# An antibody Fv against a cupin domain

## The starting design

The starting design was an antibody Fv, made of a VH and a VL chain, set against a cupin type-2 domain-containing protein from Bacillales. All structures and binding outcomes here were predicted by computation, not measured by experiment.

Target sequence: MKKTNLIQFQEYKEAAFTKRIVHKEADNVIFVLNFTPNAELPTHNHPEANVYLLVLEGNGTVTVNGEETAVVQGDIIHVTGDEHFSYRGGAEANSSLHVVLTKTPSESYAQNI

Starting design: VH: QVQLQHSGGGLEQPGGSLRISCAASGFSLSKHAMSWVRQAPGKGLQWVSTIYGVDGGTHYADSVRGRFTVSRDTSKNMVYLQMNSLRVEDTALYYCVKQLPVFEFWGQGTLVTVSS VL: DIQMTQSPATLSVSPGETVTLSCRASQSIGGIVAWYRHKAGQAPMILVSGASDLESGAPARFSGSGYGTEFTLTITSLQSEDFAVYYCLQYFQWPLTFGQGTKVEVK

A model of the two together, with the target as the first chain:
């Protein structure tokens, strides 16, 4: 078992974003992205993976296949491996994203109880 | 269908001003970034400016910063490039471009000529 | 700024040949590269994004490859409409920058 707190991974750098790896194994990566105002993550995709973005703190804009959507703290966004996405932090405050990159798990576990 | 209709353009003197326009249809400028890309005679492609959909944020190439202003009217679905303090080297065919994921849909371009 | 350098500057080939065009970035940009075909009198056409993702509407004879600083576009069985100028673009960071172009012309 590994336990940690995402606050420990919230480190900001002026005029850029930071990426802090929380956990990494074979087919899964969990990290935090940290943005000062207006900092940008460039457009890219993750073929054959799913991306889950949770707005941990702050607000900004997520762009998926060219379509922009405003996001706020607590929003969760799913992006498929075929979709291209980017993020821009809001103009007024820092923002942080909790990100999970994963391949599809077994269907038997992915059911409601 | 995505369509980008250019208007404006023409001849201007160095130091003059000109506004070029692009009417978008088939998508909303309130949700999509738009860019201007130009090609000077005998030269390659050059990115000029970008405006974001949701918050209207902008970026400019260094060669035009402080002289050109990109703007939009989301109610009319129009993108504009205001070109001030024009120089001979600004002579080019100017394309408006929709990003998806990057510069996917191009207008046919508007010619701007700057000469004495 | 990130400089994109294309080679060769000009390529003389016959229809039906397979050609490979090169693009080098002045720093690592991962796979954040697009390729365009630009025929005289027409708007540029996107062929590839993300270094290797063939765009909707691009002919299947085009393929892209590369990661980091070195990128290639390959055209198999070159058609008459492929005699044009080709550009690579980095969209990793601002300002966005194109390569200077490779002209593919008939031998």
């Amino acid at each position: 078992m590994k336990k940690t707190n995402l606050i420990q991974f919230q480190e900001y750098k002026e005029a850029a974003f930071t990426k802090r790896i929380v956990h990494k194994e074979a087919d899964n990566v969990i990290f935090v992205l940290n943005f000062t105002p207006n900092a940008e993550l460039p457009t890219h995709n993750h073929p054959e993976a799913n991306v889950y973005l949770l707005v941990l703190e702050g607000n900004g804009t997520v762009t998926v296949n060219g379509e922009e959507t405003a996001v706020v703290q607590g929003d969760i966004i799913h992006v498929t491996g075929d979709e291209h996405f980017s993020y821009r932090g809001g103009a007024e405050a820092n923002s942080s994203l909790h990100v999970v990159l994963t391949k599809t798990p077994s269907e038997s576990y992915a059911q409601n109880i | 269908q995505v369509q980008l209709q250019h208007s404006g353009g023409g001849l201007e003197q160095p130091g003059g001003s000109l506004r070029i326009s692009c009417a978008a249809s088939g998508f909303s400028l309130s949700k999509h970034a738009m860019s201007w890309v130009r090609q000077a005679p005998g030269k390659g492609l050059q990115w000029v400016s970008t405006i974001y959909g949701v918050d209207g944020g902008t970026h400019y190439a260094d060669s035009v910063r402080g002289r050109f202003t990109v703007s939009r009217d989301t109610s009319k679905n129009m993108v504009y490039l205001q070109m001030n303090s024009l120089r001979v080297e600004d002579t080019a065919l100017y394309y408006c471009v929709k990003q998806l994921p990057v510069f996917e849909f191009w207008g046919q371009g508007t010619l701007v000529t700057v000469s004495s | 700024d990130i400089q994109m350098t294309q080679s060769p500057a000009t390529l003389s080939v016959s229809p039906g040949e397979t050609v490979t065009l090169s693009c080098r970035a002045s720093q690592s940009i991962g796979g954040i590269v697009a390729w365009y075909r630009h025929k005289a009198g027409q708007a540029p056409m996107i062929l590839v994004s993300g270094a290797s993702d063939l765009e909707s509407g691009a002919p299947a004879r085009f393929s892209g490859s590369g990661y980091g600083t070195e990128f290639t576009l390959t055209i198999t069985s070159l058609q008459s409409e492929d005699f044009a100028v080709y550009y690579c673009l980095q969209y990793f960071q601002w300002p966005l920058t194109f390569g200077q172009g490779t002209k593919v012309e008939v031998k």

Numbering is sequential along each chain and follows no antibody scheme.

VH covered the target's N65–G66 loop and the strand that follows it. Target E68 was a hub, hydrogen bonding with the backbones of VH K31, A33, G53 and V54. Nearby, VH K31 formed a salt bridge with target E67, and VH D55 formed one with target R88. VL lay against target loop residues P42, T43, N45 and H84, and both chains hydrogen bonded to target E40.

## The VH loops at target G66, H84 and R88

Trial 1 changed L to K at position 100 of VH, in CDR-H3, where the leucine rested against target N65 and G66. With lysine introduced, predicted binding weakened. The variant had no reliable pose, so its contacts could not be read. A long, charged side chain may have been a poor substitute for compact hydrophobic bulk in this loop. The starting design remained the baseline, the best design so far.

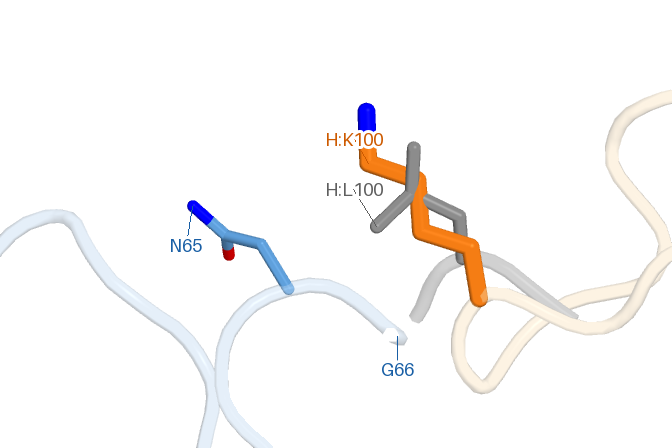
L to K at VH position 100 beside target N65 and G66, with the old side chain gray, the new one orange and target residues blue. Here and below, any dashes link polar atoms that lie close in one sampled model; the text goes by what most predictions agree on, which may be fewer bonds.

Trial 2 changed P to M at position 101 of VH, replacing a CDR-H3 proline that lay against target H84. The mutation was predicted to destabilize the complex and was discarded. The model could not place this variant with confidence. Because proline restricts the backbone, methionine may have loosened the loop's shape.

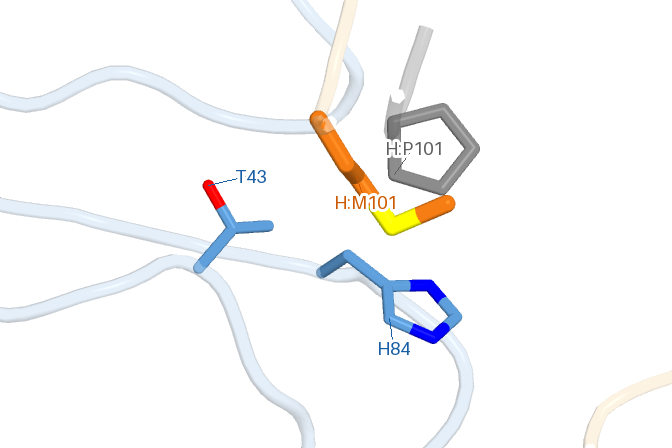
P to M at VH position 101, with target T43 and H84.

Trial 3 changed H to A at position 32 of VH, in CDR-H1. The histidine touched target G66 and E67 and hydrogen bonded to the G66 backbone. The alanine variant bound worse in the prediction and was set aside. Its pose was uncertain, but removing the ring plausibly left a gap where the target's loop meets its strand.

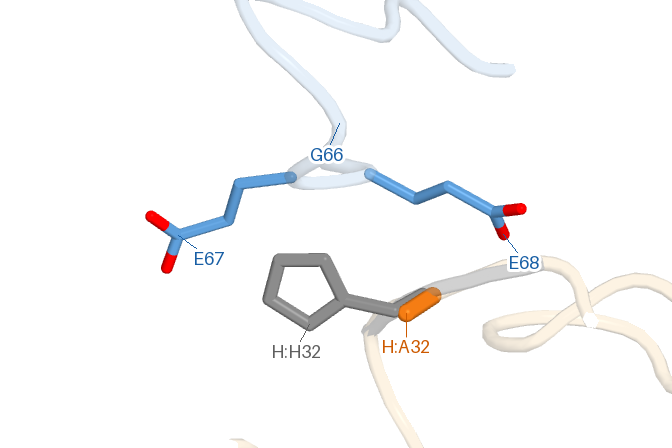
H to A at VH position 32, with target G66, E67 and E68.

Trial 4 changed D to Q at position 55 of VH, the CDR-H2 salt-bridge partner of target R88. Computed binding dropped sharply, and the aspartate stayed. No dependable pose emerged. Glutamine can hydrogen bond but is neutral, so the likely cost was the loss of negative charge near the arginine.

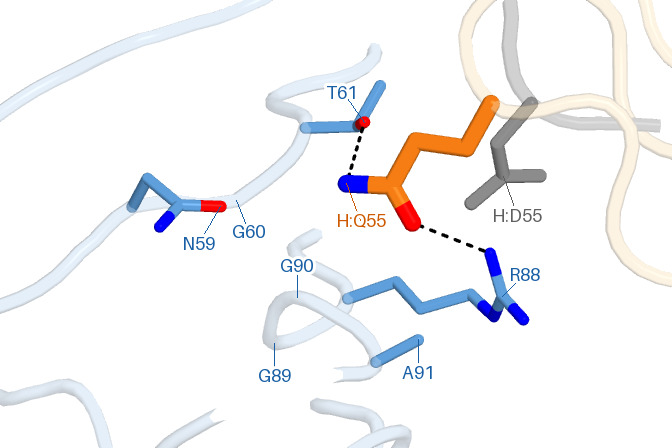
D to Q at VH position 55, with target residues including T61 and R88.

Trial 5 changed K to T at position 31 of VH, in CDR-H1. The lysine lay along target E67 and paired with its charge, while its backbone bonded to that of target E68. The variant was expected to bind on par with the baseline and was not adopted. Threonine kept only the backbone bond. Hydrogen bonds from VH H32 to target G66 and from VL D53 to target H84 also disappeared. Neither these nor the salt bridge seemed essential, which suggested that H32 mattered mainly for its bulk.

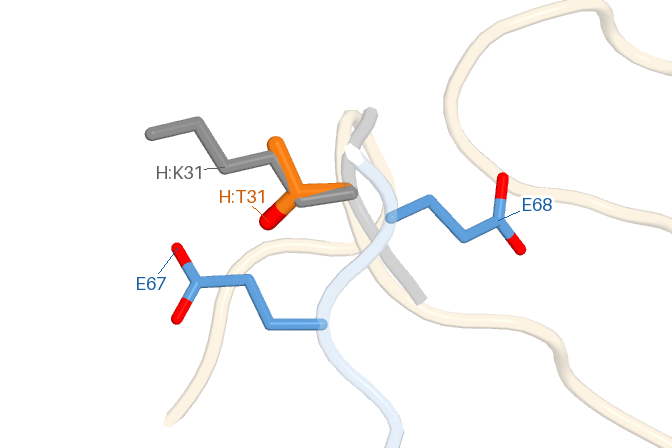
K to T at VH position 31, with target E67 and E68.

## CDR-H3 and CDR-H2 at target N65 and E40

Trial 6 changed F to N at position 103 of VH, a CDR-H3 site with no persistent target contact. With asparagine introduced, predicted binding improved, and this design became the baseline. N103 hydrogen bonded to the backbone of target N65, and contacts shifted along the loop. VH Q99 now met target G66, and VH V102 met target T43 and N65, while VH L100 left target N65 and VH P101 left target H84. Exchanging the bulky phenyl group for a polar one probably let the loop settle differently, so the gain could not be assigned to the new bond alone.

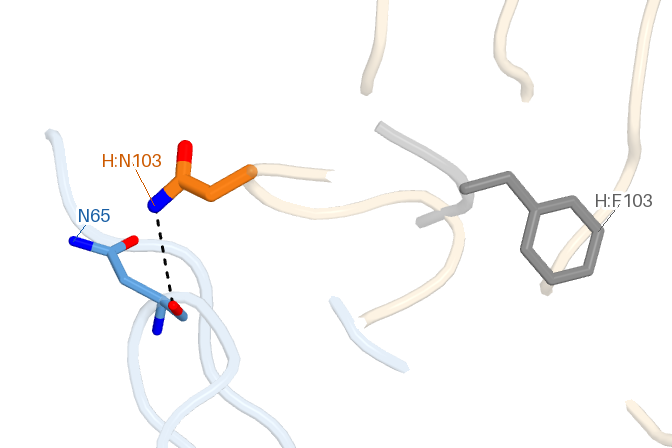
F to N at VH position 103 beside target N65, with the old binder laid onto the new pose.

Trial 7 changed Y to E at position 52 of VH, in CDR-H2. The tyrosine lay against target E68 and R88 and hydrogen bonded to target E40. The mutation greatly destabilized the modelled complex and was rejected. There was no trustworthy pose to inspect, but the chemistry suggested two costs: a broad ring was lost, and a negative charge arrived near two target glutamates.

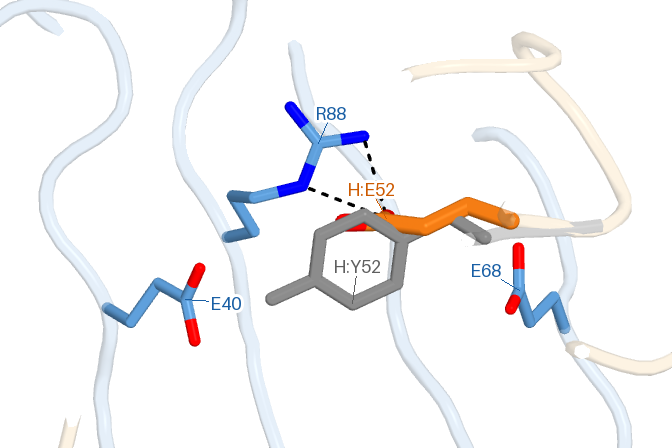
Y to E at VH position 52, with target E40, E68 and R88.

Trial 8 changed H to N at position 59 of VH, another CDR-H2 residue that hydrogen bonded to target E40. The variant was predicted to bind about as well as before, so the baseline stood. The asparagine made no lasting target contact, and VL D53 lost its bond to target N45. The histidine's bond appeared dispensable, perhaps because E40 had other partners.

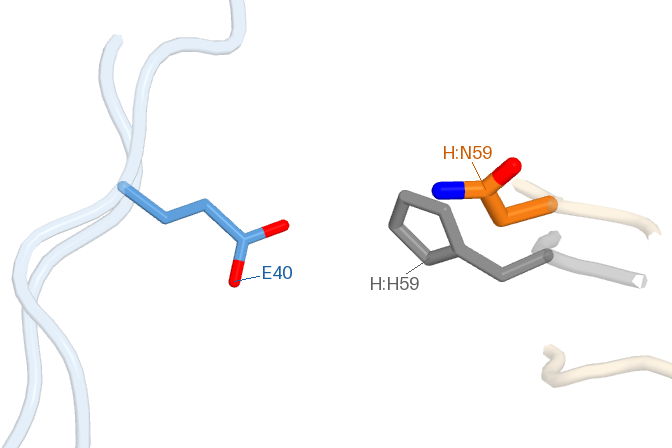
H to N at VH position 59, with target E40.

Trial 9 changed V to H at position 102 of VH, where the CDR-H3 valine nestled among target T43, N65 and H84. Computed binding dropped, and valine was retained. Histidine still touched T43 and H84 but no longer N65. The bond from VL D53 to target N45 also went, though that loss had been tolerated in trial 8. More likely, the larger, polar ring fitted this space less well than a small branched side chain.

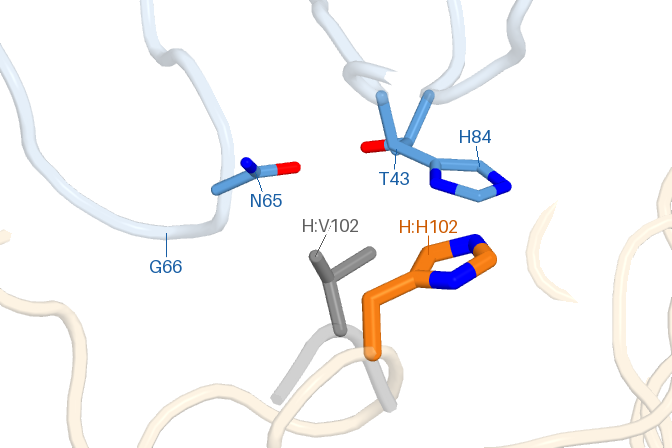
V to H at VH position 102, with target T43, N65, G66 and H84.

Trial 10 changed Y to M at position 52 of VH, replacing the tyrosine that spanned target E40, E68 and R88. The variant was expected to bind more weakly than the baseline and was dropped. Methionine only grazed E68 and R88. VH H59 switched its hydrogen bond from target E40 to R88, and VH V102 lost touch with target T43. A flexible hydrophobic chain apparently could not replace the flat ring.

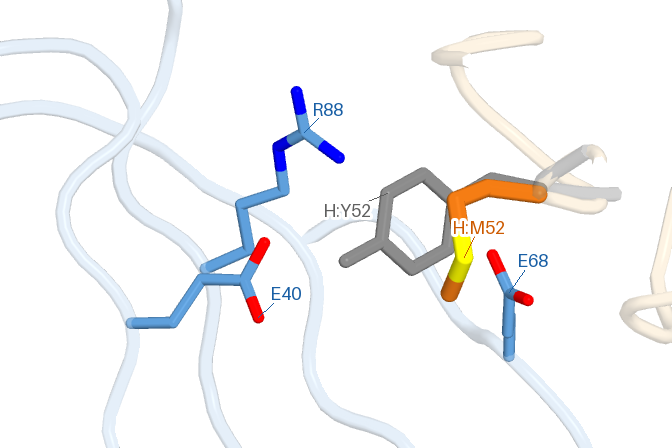
Y to M at VH position 52, with target E40, E68 and R88.

Trial 11 changed N to S at position 103 of VH, where asparagine bonded to the backbone of target N65. With serine introduced, predicted binding stayed about the same, and N103 was kept. Serine hardly reached N65. This suggested that the gain in trial 6 owed more to removing phenylalanine than to adding a particular hydrogen bond.

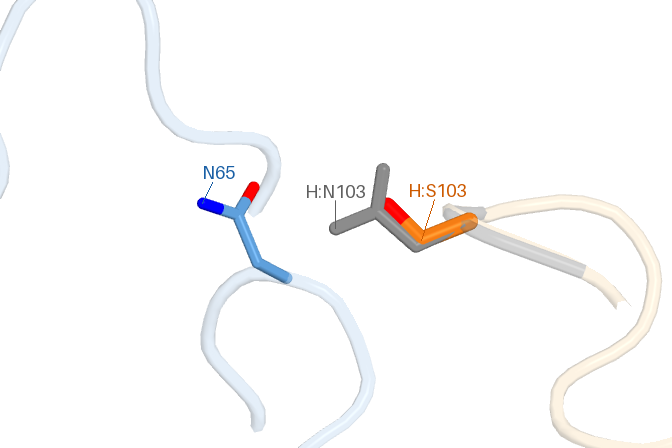
N to S at VH position 103, with target N65.

Trial 12 changed D to E at position 55 of VH, lengthening the side chain that paired with target R88. The mutation left the computed stability of the complex essentially unchanged and was not carried forward. Glutamate held no steady contact with the target, and VH V102 parted from target T43. Set beside the glutamine result, this implied that negative charge in the neighborhood mattered more than a fixed salt bridge.

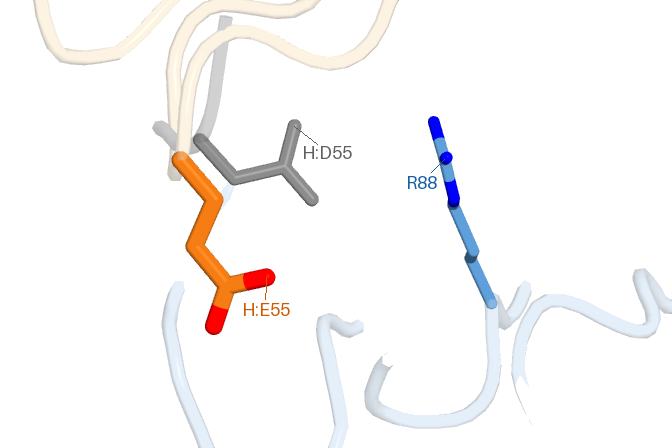
D to E at VH position 55, with target R88.

Trial 13 changed Y to F at position 52 of VH, where the hydroxyl bonded to target E40 and the ring met target E68 and R88. The variant bound much like the baseline in the prediction, and tyrosine stayed. Phenylalanine preserved both ring contacts without the hydrogen bond, pointing to the aromatic surface as the useful feature.

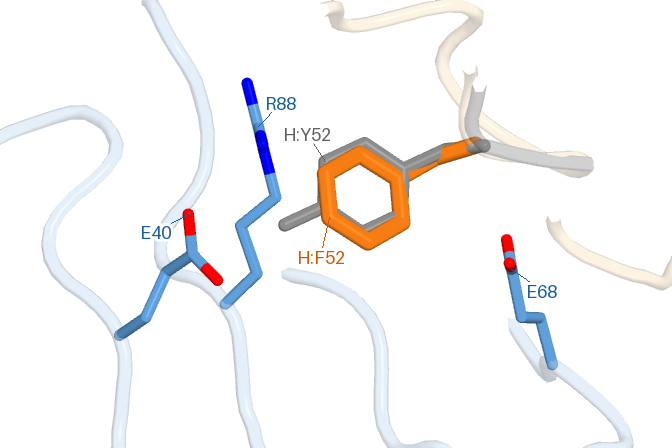
Y to F at VH position 52, with target E40, E68 and R88.

Trial 14 changed N to H at position 103 of VH, again replacing the partner of the target N65 backbone. Predicted binding stayed roughly level, and the baseline held. Histidine both touched and hydrogen bonded to N65. Since a polar ring was tolerated, phenylalanine's drawback may have been its hydrophobicity as much as its size.

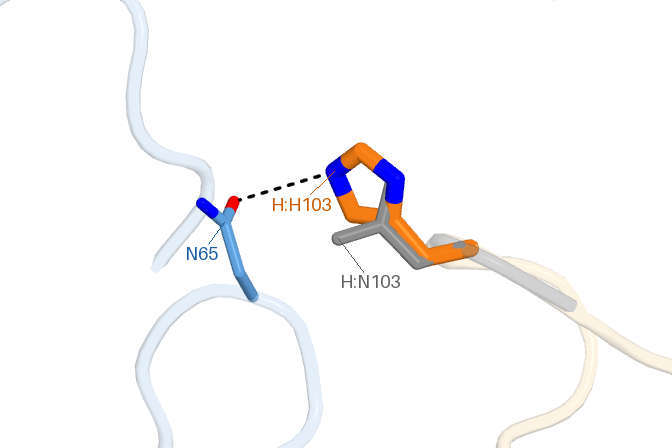
N to H at VH position 103, with target N65.

## The VL framework at target H84 and CDR-H2 at target E68

Trial 15 changed S to V at position 49 of VL, a framework residue that only brushed target H84. The variant was predicted to bind more strongly and became the baseline, with VH N103 retained. Valine's contact with H84 was just as marginal, and VH V102 lost its contact with target T43. The contacts did not explain this gain.

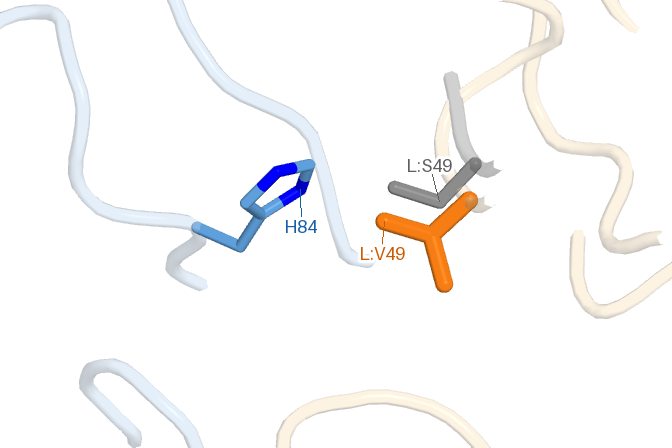
S to V at VL position 49, with target H84.

Trial 16 changed Y to D at position 52 of VH, where tyrosine still engaged target E40, E68 and R88. With aspartate introduced, predicted binding weakened greatly, and the mutation was rejected. D52 touched R88 and formed a salt bridge with it, but sat close to the like charge of E68. VH V54 gained contacts with target T69 and A70, while hydrogen bonds were lost from VH H32, A33 and H59 to target G66, E68 and E40, respectively. Repulsion and the missing ring probably outweighed the new salt bridge.

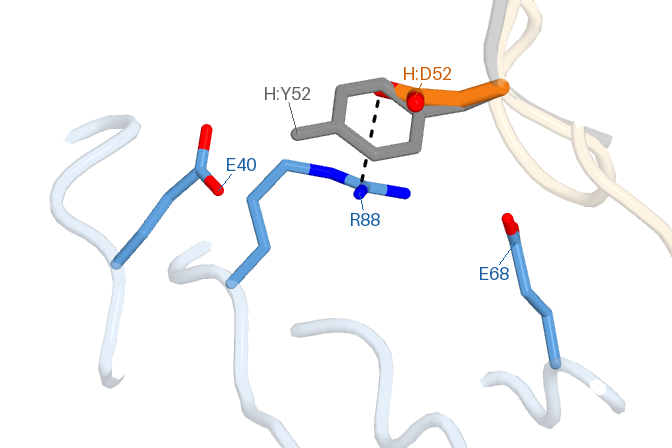
Y to D at VH position 52, with target E40, E68 and R88.

## The whole interface

The best design overall: VH: QVQLQHSGGGLEQPGGSLRISCAASGFSLSKHAMSWVRQAPGKGLQWVSTIYGVDGGTHYADSVRGRFTVSRDTSKNMVYLQMNSLRVEDTALYYCVKQLPVNEFWGQGTLVTVSS VL: DIQMTQSPATLSVSPGETVTLSCRASQSIGGIVAWYRHKAGQAPMILVVGASDLESGAPARFSGSGYGTEFTLTITSLQSEDFAVYYCLQYFQWPLTFGQGTKVEVK

It carried two mutations, F to N at position 103 of VH and S to V at position 49 of VL. Its predicted binding was far better than that of the starting design, although its interface was modelled with only moderate confidence.

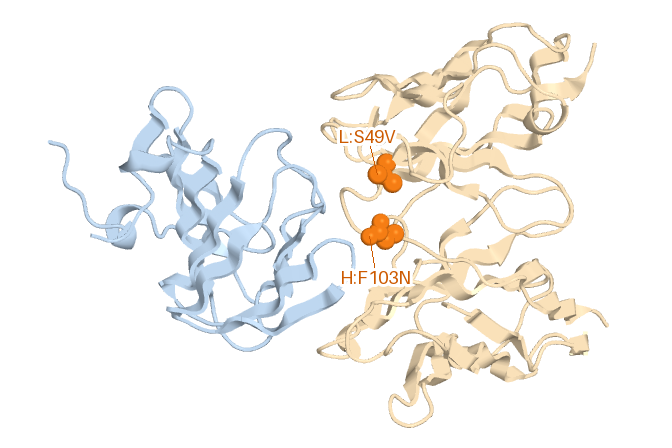
The whole final complex, with the target pale blue, the binder pale orange and side chains that differ from the start as orange spheres.

## What this target wants from a binder

At the target's charged strands, the predictions favored an aromatic ring, Y or F, at VH position 52 against target E68 and R88, and an acidic residue, D or E, at VH position 55 near R88. They also preferred histidine to alanine at VH position 32, beside target E67. Backbone groups of CDR-H1 and CDR-H2 held target E68 in both the starting and the best design.

At the target's N65 loop, the predictions favored compact valine at VH position 102 and a polar residue at VH position 103, where N, S and H performed similarly. VH L100 and P101 were each preferred to the one alternative tried, although neither kept a steady contact in the best design. In VL, valine was favored over serine at position 49 for reasons that remained unclear. VL I32, D53, Y91, F92 and W94 completed the interface but were never varied.

The changes to avoid, by these predictions, all lay in VH: an acid or a flexible chain at position 52, loss of the charge at 55, alanine at 32, lysine at 100, methionine at 101, histidine at 102 and phenylalanine at 103. The VH K31 salt bridge, the VH H59 hydrogen bond and the VH Y52 hydroxyl could each be lost at little predicted cost. Overall, the predictions favored suitable shape and local charge over any one of these polar contacts.